An antibody Fv against aminoglycoside phosphotransferase

The starting design is an antibody Fv that sits over a helix of aminoglycoside phosphotransferase, reaching the loop that follows it and the strands alongside.

Target: MVTDTELIARAALAYLRTVGAAEPDLTRSRVVTGPTGTRYAALASSSGVPLIVYRFDPSGGQLRALKGVPEPVRSAYAAPDTAAA

Starting design: VH: EVQLVQSGAEVKKPGASVKVSCKASGYTDDDYVIHWVRQAPGQGLEWIGGIYPVNDTTKYRQKFQGRVTMTADTSTSTVYMELSSLRSEDTAVYYCARTDIDAVSIDGFQMSIVWGQGTLVTVSS VL: DVQVTQSPSSLSASVGDRVTITCRSSQSLKDSLGFNFLSWYLHKPGKAPQLLIYEVSNRASGVPDRFSGSGSGTDFTLTISSLQPEDFATYYCMQETFQPQTFGQGTKVEIK

Predicted structure:
């Protein structure tokens, strides 16, 4: 079972190996679970804005970067206090 | 397996620009970084910059800032590097290199890198 | 920019020798998660560079077991346990912890 903390740590390492990456704030970064059970690792800035989102594929144990912000993540970060999520 | 094919050698005069292409063939997706590295005659390897198409971001080494532009055309799997205001010291072999930031396995990082064949750019008067 | 400096700049060795090349960084390459992003490349004239070692000690696919890497923080080592004729080349370390990525100046390994 892969924990949320482990997913966030792995996503951060992948993102920091790209170019031009803004440093994610791990205290604002979190896993969001969509309505079908899909887990997304969202890396956020210190202002709580998503920088990049990874989709977790449990069958292969892999994280894949998404070109955009999927609706469950967009909704989660639109709420006034995402810590309650 | 991904292969990178670069455009052919160029001869340019000082003050001109050059645009080198780097086309990927084989299976590709959008989660990769293209780096550009050059080697001038008798010198070591020098990183110029890179482009990450997922976030549409670029980073250039400071000495090239203002003279280099990197762009990607994901529909043709091609990346371009344009270097302007050429000088004789820009004579070098220019390489593109693709690193796949493919899915970080929960068991650890996986890293692969593929290099283009190199493009000789000669700047002479 | 973070500088990485290799030692020696060149060396001569015989087939079968153990060869050691060092790479020293101007600041620690250990990130906040404990990873050091230091790679080693082999480069022969007329060919593209070849990745040997990534993240200090991980051998790239197809790289023979005679190549190994070690180190942490500011000091890193590439070791060739038994030099082969195909190993004469220039070797580069490269740091990726900080942007911009930077190469060492290179170490030319020549066969006696």

All structures and binding outcomes here are computer predictions, not measurements. Residues are numbered sequentially along each chain, without an antibody numbering scheme.

On the helix, heavy F109 and light F37 both lie against target L13 and R17. Light F35 also touches that leucine, while heavy I101 rests on the arginine and light E55 forms a salt bridge with it. Heavy V104 covers target R10 and A14. Beyond the helix, heavy V33 meets target T18 and V19, heavy Y52 spans target T18 and I52, and heavy T57 and light Q99 hydrogen-bond to the loop's backbone. Each mutant is made from the best design so far, the template.

The first mutant combines heavy V33I, heavy I51V and light L33Y, which, per the model, probably impair recognition severely. In the template, heavy V33 fits against target T18 and V19, heavy I51 grazes target V19, and light L33 brushes target A9 and L13. The larger side chains may crowd these sites, but the mutant cannot be placed reliably, so its contacts are unknown.

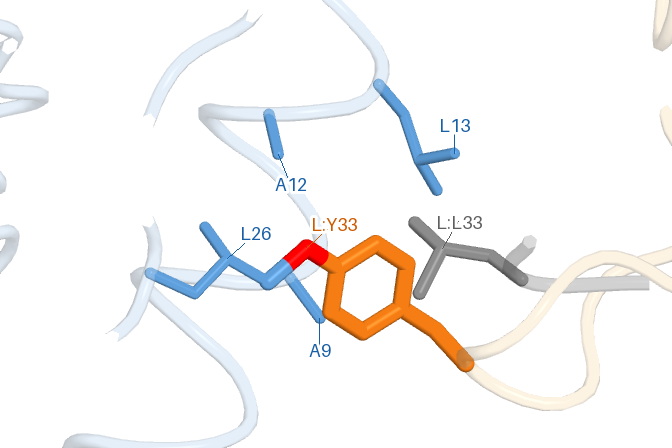
Light L33Y beside target A9, A12, L13 and L26, with the old side chain gray, the new one orange and target residues blue. Dashes in these pictures mark polar contacts in a single prediction; the text follows the consensus of the predictions, so the two can differ.

With heavy Y52A, N55W and K59N, the predicted grip is looser than before. Alanine removes the ring that lies on target T18 and I52, whereas heavy N55 and K59 only skim the surface. The tryptophan apparently does not compensate, though no dependable pose shows where it goes.

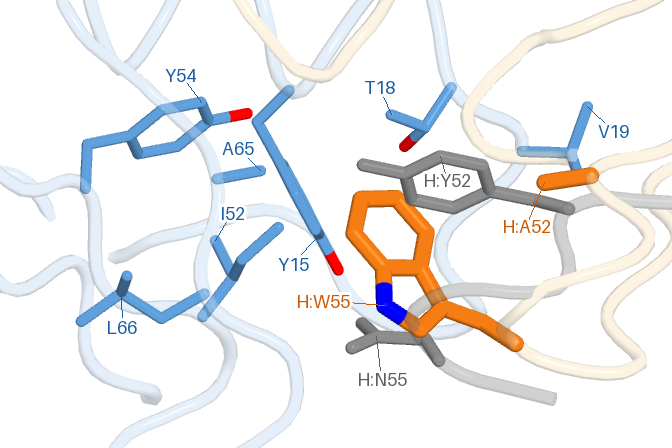
Heavy N55W and Y52A near target Y15, T18, V19 and I52.

The computed effect of heavy V104I with light D31S is strongly negative. The valine sits on target R10 and A14, and the aspartate has no lasting contact. The mutant's placement is uncertain, and the old contacts do not explain so large a loss.

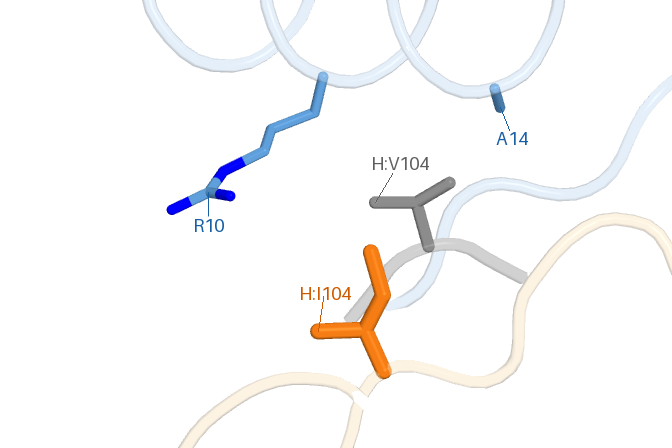
Heavy V104I, overlaid on the template's pose, with target R10 and A14.

The heavy D31K and T57I mutant is expected to bind less tightly than the template. The first swap reverses a charge beside target A65, not far from target K67, and the second removes the hydroxyl that bonds to the backbone of target V19. Either could hurt, and there is no trustworthy pose to help decide.

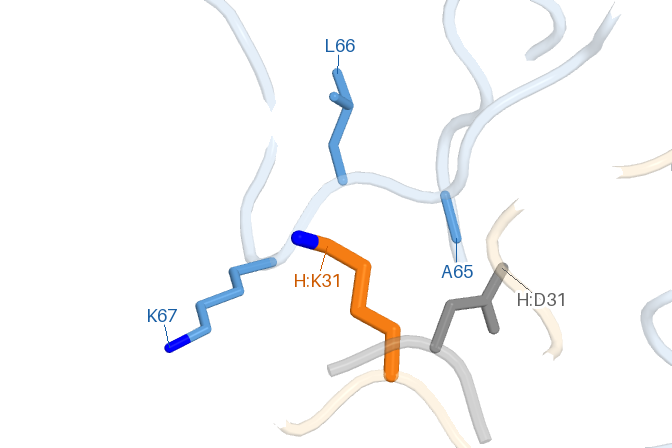
Heavy D31K beside target A65, L66 and K67.

Were the binder to take on heavy T58H and I101Q, the predicted result would be a large loss of binding. Heavy T58 hardly reaches target G20, but heavy I101 leans on target R17. An arginine's aliphatic stem makes a good hydrophobic partner, which glutamine may suit less well, although the new arrangement is unresolved.

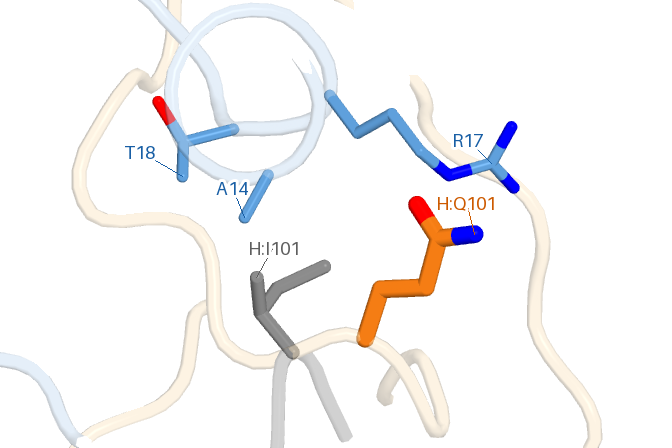
Heavy I101Q, overlaid on the template's pose, with target A14, R17 and T18.

After heavy Y52I, heavy F109V and light E96S, modelled binding is sharply reduced. One aromatic ring is taken from target T18 and I52, another from target L13 and R17, and a carboxylate from the fringe of that arginine. Lost packing is a plausible cause, but no clear pose emerges.

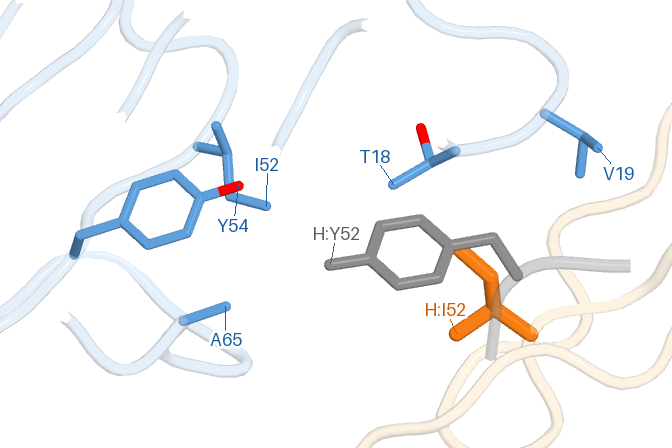
Heavy Y52I, overlaid on the template's pose, with target T18, V19 and I52.

Per the model, heavy Y52I with light Q99S probably weakens recognition greatly. Light Q99 bonds to the backbone of target T18 and G20 while lying against target V19. Serine is likely too short to do the same, so the loop may lose support from both chains. This mutant also lacks a reliable placement.

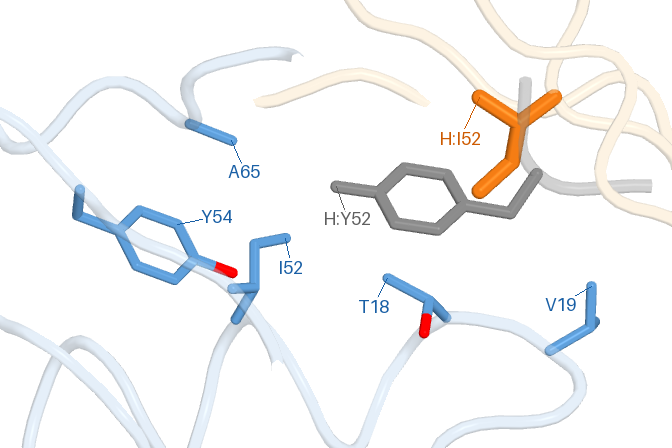
Heavy Y52I, laid onto the template's pose, among target T18, I52, Y54 and A65.

With heavy Y52H, heavy P53Y and light E96R, the computed grip is looser. Histidine offers target T18 and I52 a smaller, more polar ring, tyrosine replaces a proline that grazes target K67, and the new arginine puts positive charge near target R17. All are possible liabilities, with no firm pose to distinguish them.

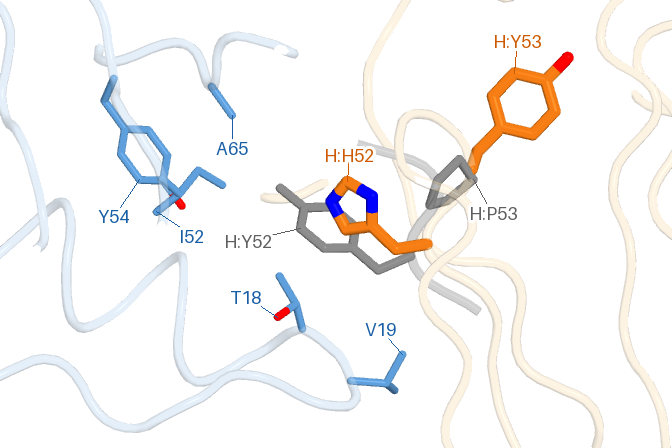
Heavy Y52H and P53Y, overlaid on the template's pose, with target T18, I52 and A65.

The predicted effect of heavy Y52I, F109V and M111L is negative. The rings on target T18 and L13 are again removed, this time along with a methionine that just reaches target R17. The loss is milder than when light E96S is the third swap, but the complex is too uncertain to say why.

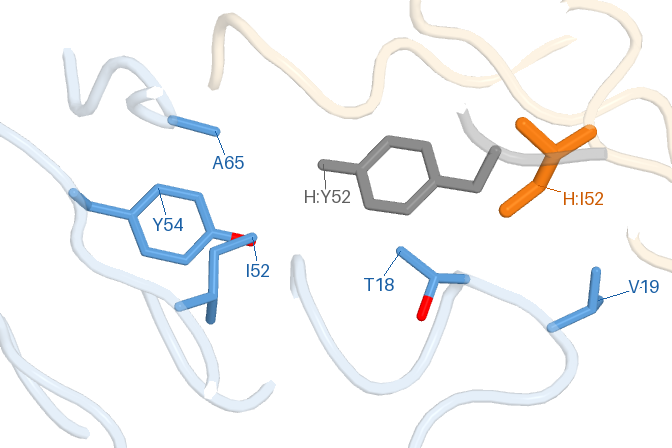
Heavy Y52I near target T18, V19, I52 and Y54.

Heavy Y52I with heavy G108R should, by prediction, bind far less tightly than the template. Besides losing the tyrosine ring, the binder gains a long cationic side chain where glycine skirts target R10. Repulsion or loop strain could follow, though neither can be checked without a credible pose.

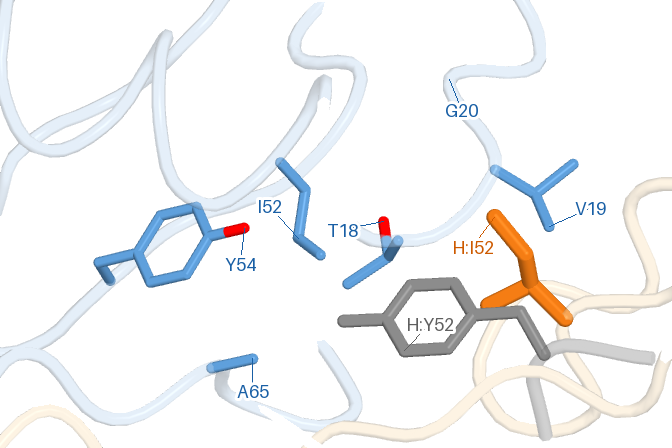
Heavy Y52I near target T18, V19, G20 and I52.

Were the binder to take on heavy G50E and light F37L, predicted binding would stay about the same. The glutamate packs against target V19, which glycine scarcely reaches, and leucine keeps the phenylalanine's contacts with target L13 and R17. The pose shifts: heavy Y52 moves from target T18 and I52 to V19, heavy V33 leaves target T18, and heavy D102 and V104 pair backbone to backbone with target A65 and L63. Gains and losses seem to cancel, and the starting design remains the template.

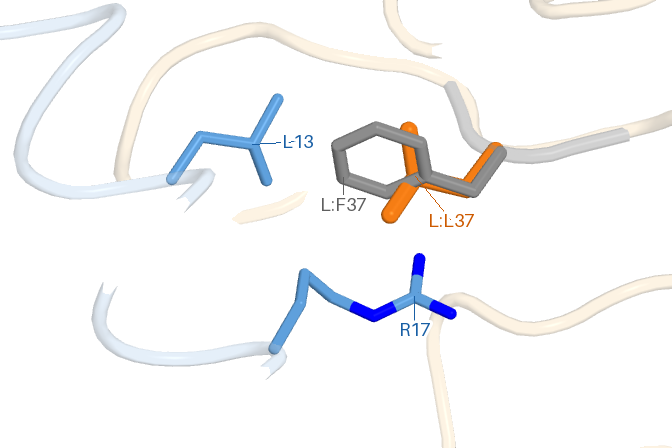
Light F37L with target L13 and R17, the old binder laid onto the new pose.

After heavy V104I, heavy F109L and light S32I, modelled binding is greatly improved. Light S32 has no steady contact, but isoleucine there nestles against target L16, E23, P24 and L26. The other swaps reduce direct contact, since heavy I104 only grazes target R10 and heavy L109 keeps target L13 but leaves R17. Nearby, heavy A103 gains packing on target L13 and a backbone hydrogen bond to target R10, while heavy I106 loses its own bond to that arginine and picks up target A9. The salt bridge from light E55 to target R17 breaks.

The new hydrophobic contact at light I32 is an attractive explanation, but no mutant isolates it. Heavy V104I also appears in an earlier large loss, so its companions evidently matter. All three swaps pass into the new template.

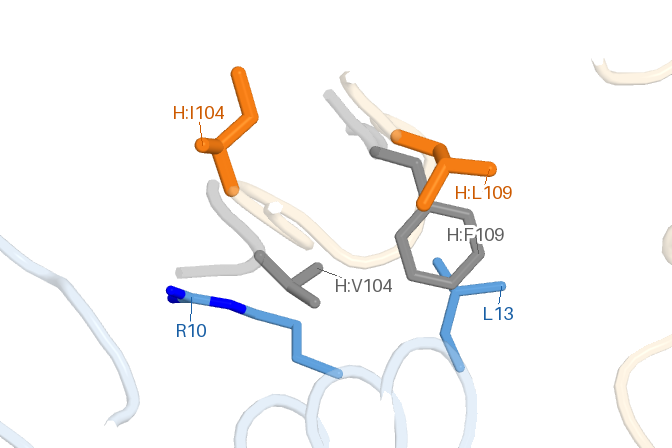
Heavy V104I and F109L with target R10 and L13, the old binder laid onto the new pose.

Per the model, heavy D31E with light Q99Y probably damages recognition badly. Heavy D31 now only brushes target Y54 and A65, whereas light Q99 still bonds to the backbone of target T18 and G20. A bulky ring is unlikely to reproduce the amide's geometry, though the mutant yields no convincing pose.

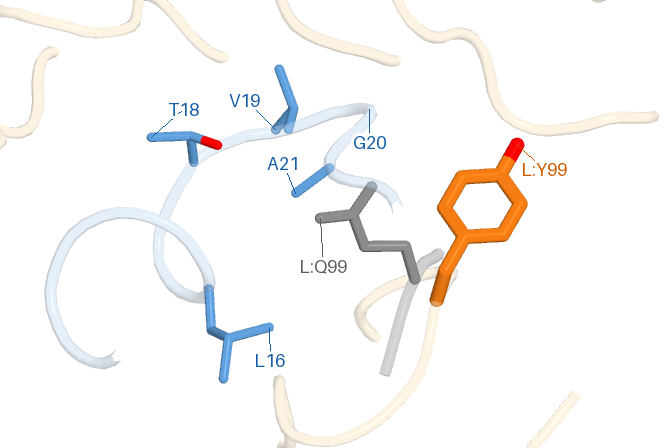
Light Q99Y, overlaid on the template's pose, with target T18, V19 and G20.

With heavy T57N and Q110R, the predicted grip is tighter than before. The asparagine stays against target G20 and moves the hydrogen bond from the backbone of target V19 to that of G20. Heavy position 110 has no steady contact before or after, yet light E55 recovers its salt bridge with target R17. The gain could reflect a better-placed amide, an indirect effect of the arginine, or both. Both swaps join the template.

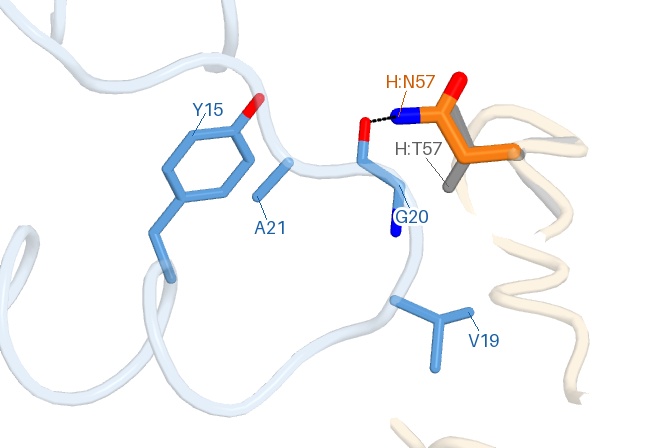
Heavy T57N beside target Y15, V19, G20 and A21.

The computed effect of light F35N and Q99E is negative. Asparagine barely reaches target L13, which the phenylalanine covers. Glutamate keeps the contacts with target V19 and G20 but loses the bond to the T18 backbone, perhaps because a carboxylate cannot donate a hydrogen bond. Heavy I104 gains a backbone bond to target R10, while the light E55 salt bridge is lost. The template stands.

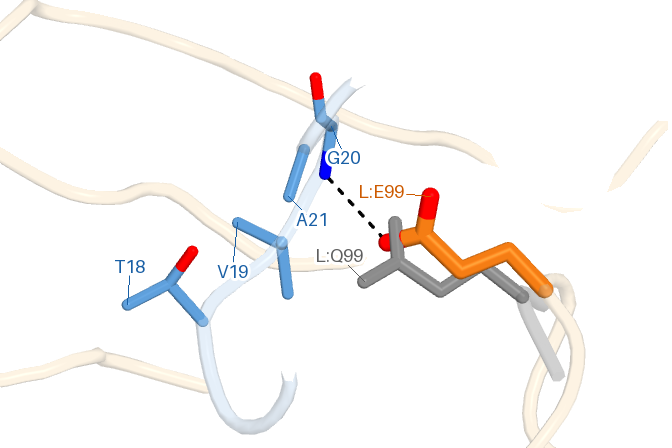
Light Q99E beside target T18, V19, G20 and A21.

The heavy Y52T and A103Y mutant is expected to bind far less tightly than the template. Threonine keeps target T18 and bonds to the backbone of target V19, but no longer reaches target I52. Heavy Y103 retains the alanine's contacts and adds target A14, light L33 gains target A9, and light E55 again loses its salt bridge. The missing ring and bridge may outweigh the additions, but the contacts do not fully explain the size of the drop.

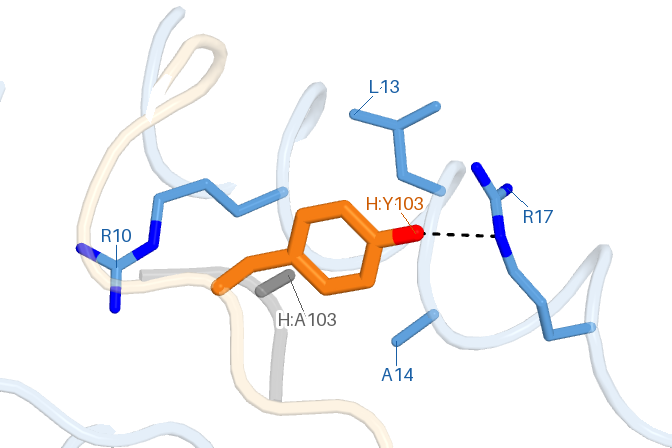
Heavy A103Y with target R10, L13, A14 and R17.

The best design therefore carries heavy T57N, V104I, F109L and Q110R with light S32I. It has a confidently modelled interface and is predicted to bind far better than the start.

Final design: VH: EVQLVQSGAEVKKPGASVKVSCKASGYTDDDYVIHWVRQAPGQGLEWIGGIYPVNDNTKYRQKFQGRVTMTADTSTSTVYMELSSLRSEDTAVYYCARTDIDAISIDGLRMSIVWGQGTLVTVSS VL: DVQVTQSPSSLSASVGDRVTITCRSSQSLKDILGFNFLSWYLHKPGKAPQLLIYEVSNRASGVPDRFSGSGSGTDFTLTISSLQPEDFATYYCMQETFQPQTFGQGTKVEIK

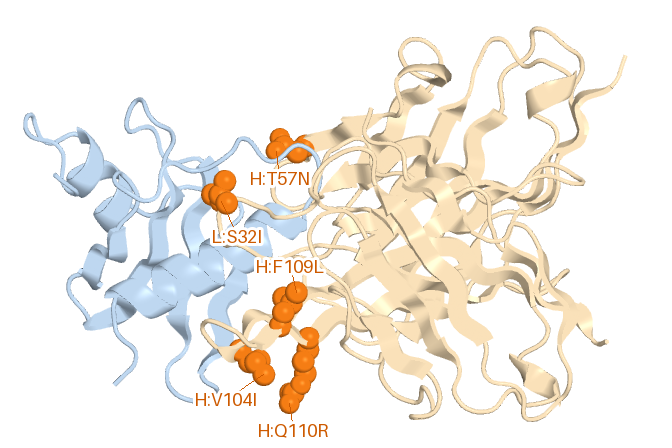
The whole final complex, with the target pale blue, the binder pale orange and side chains that differ from the start as orange spheres.

The predictions favor hydrophobic cover along the target helix: heavy A103, heavy L109, light L33 and light F35 around target L13, heavy I106 on target E6 and A9, and light I32 extending to target L16, E23 and P24. Target R17 is held by packing from heavy I101 and light F37, where leucine also seems tolerated, and by the acidic light D31 and E55, although the large gain comes despite losing the latter's bridge. The target's T18 to G20 loop suits amides that can reach its backbone, heavy N57 and light Q99, with compact heavy V33 and aromatic heavy Y52 alongside.

Because the swaps always come in groups, the warnings are provisional. Every mutant that replaces heavy Y52 or light Q99 is predicted to bind worse, as are those that put a polar side chain in place of heavy I101 or light F35, a nonpolar one at heavy position 57, or a positive charge at heavy D31, heavy G108 or light E96.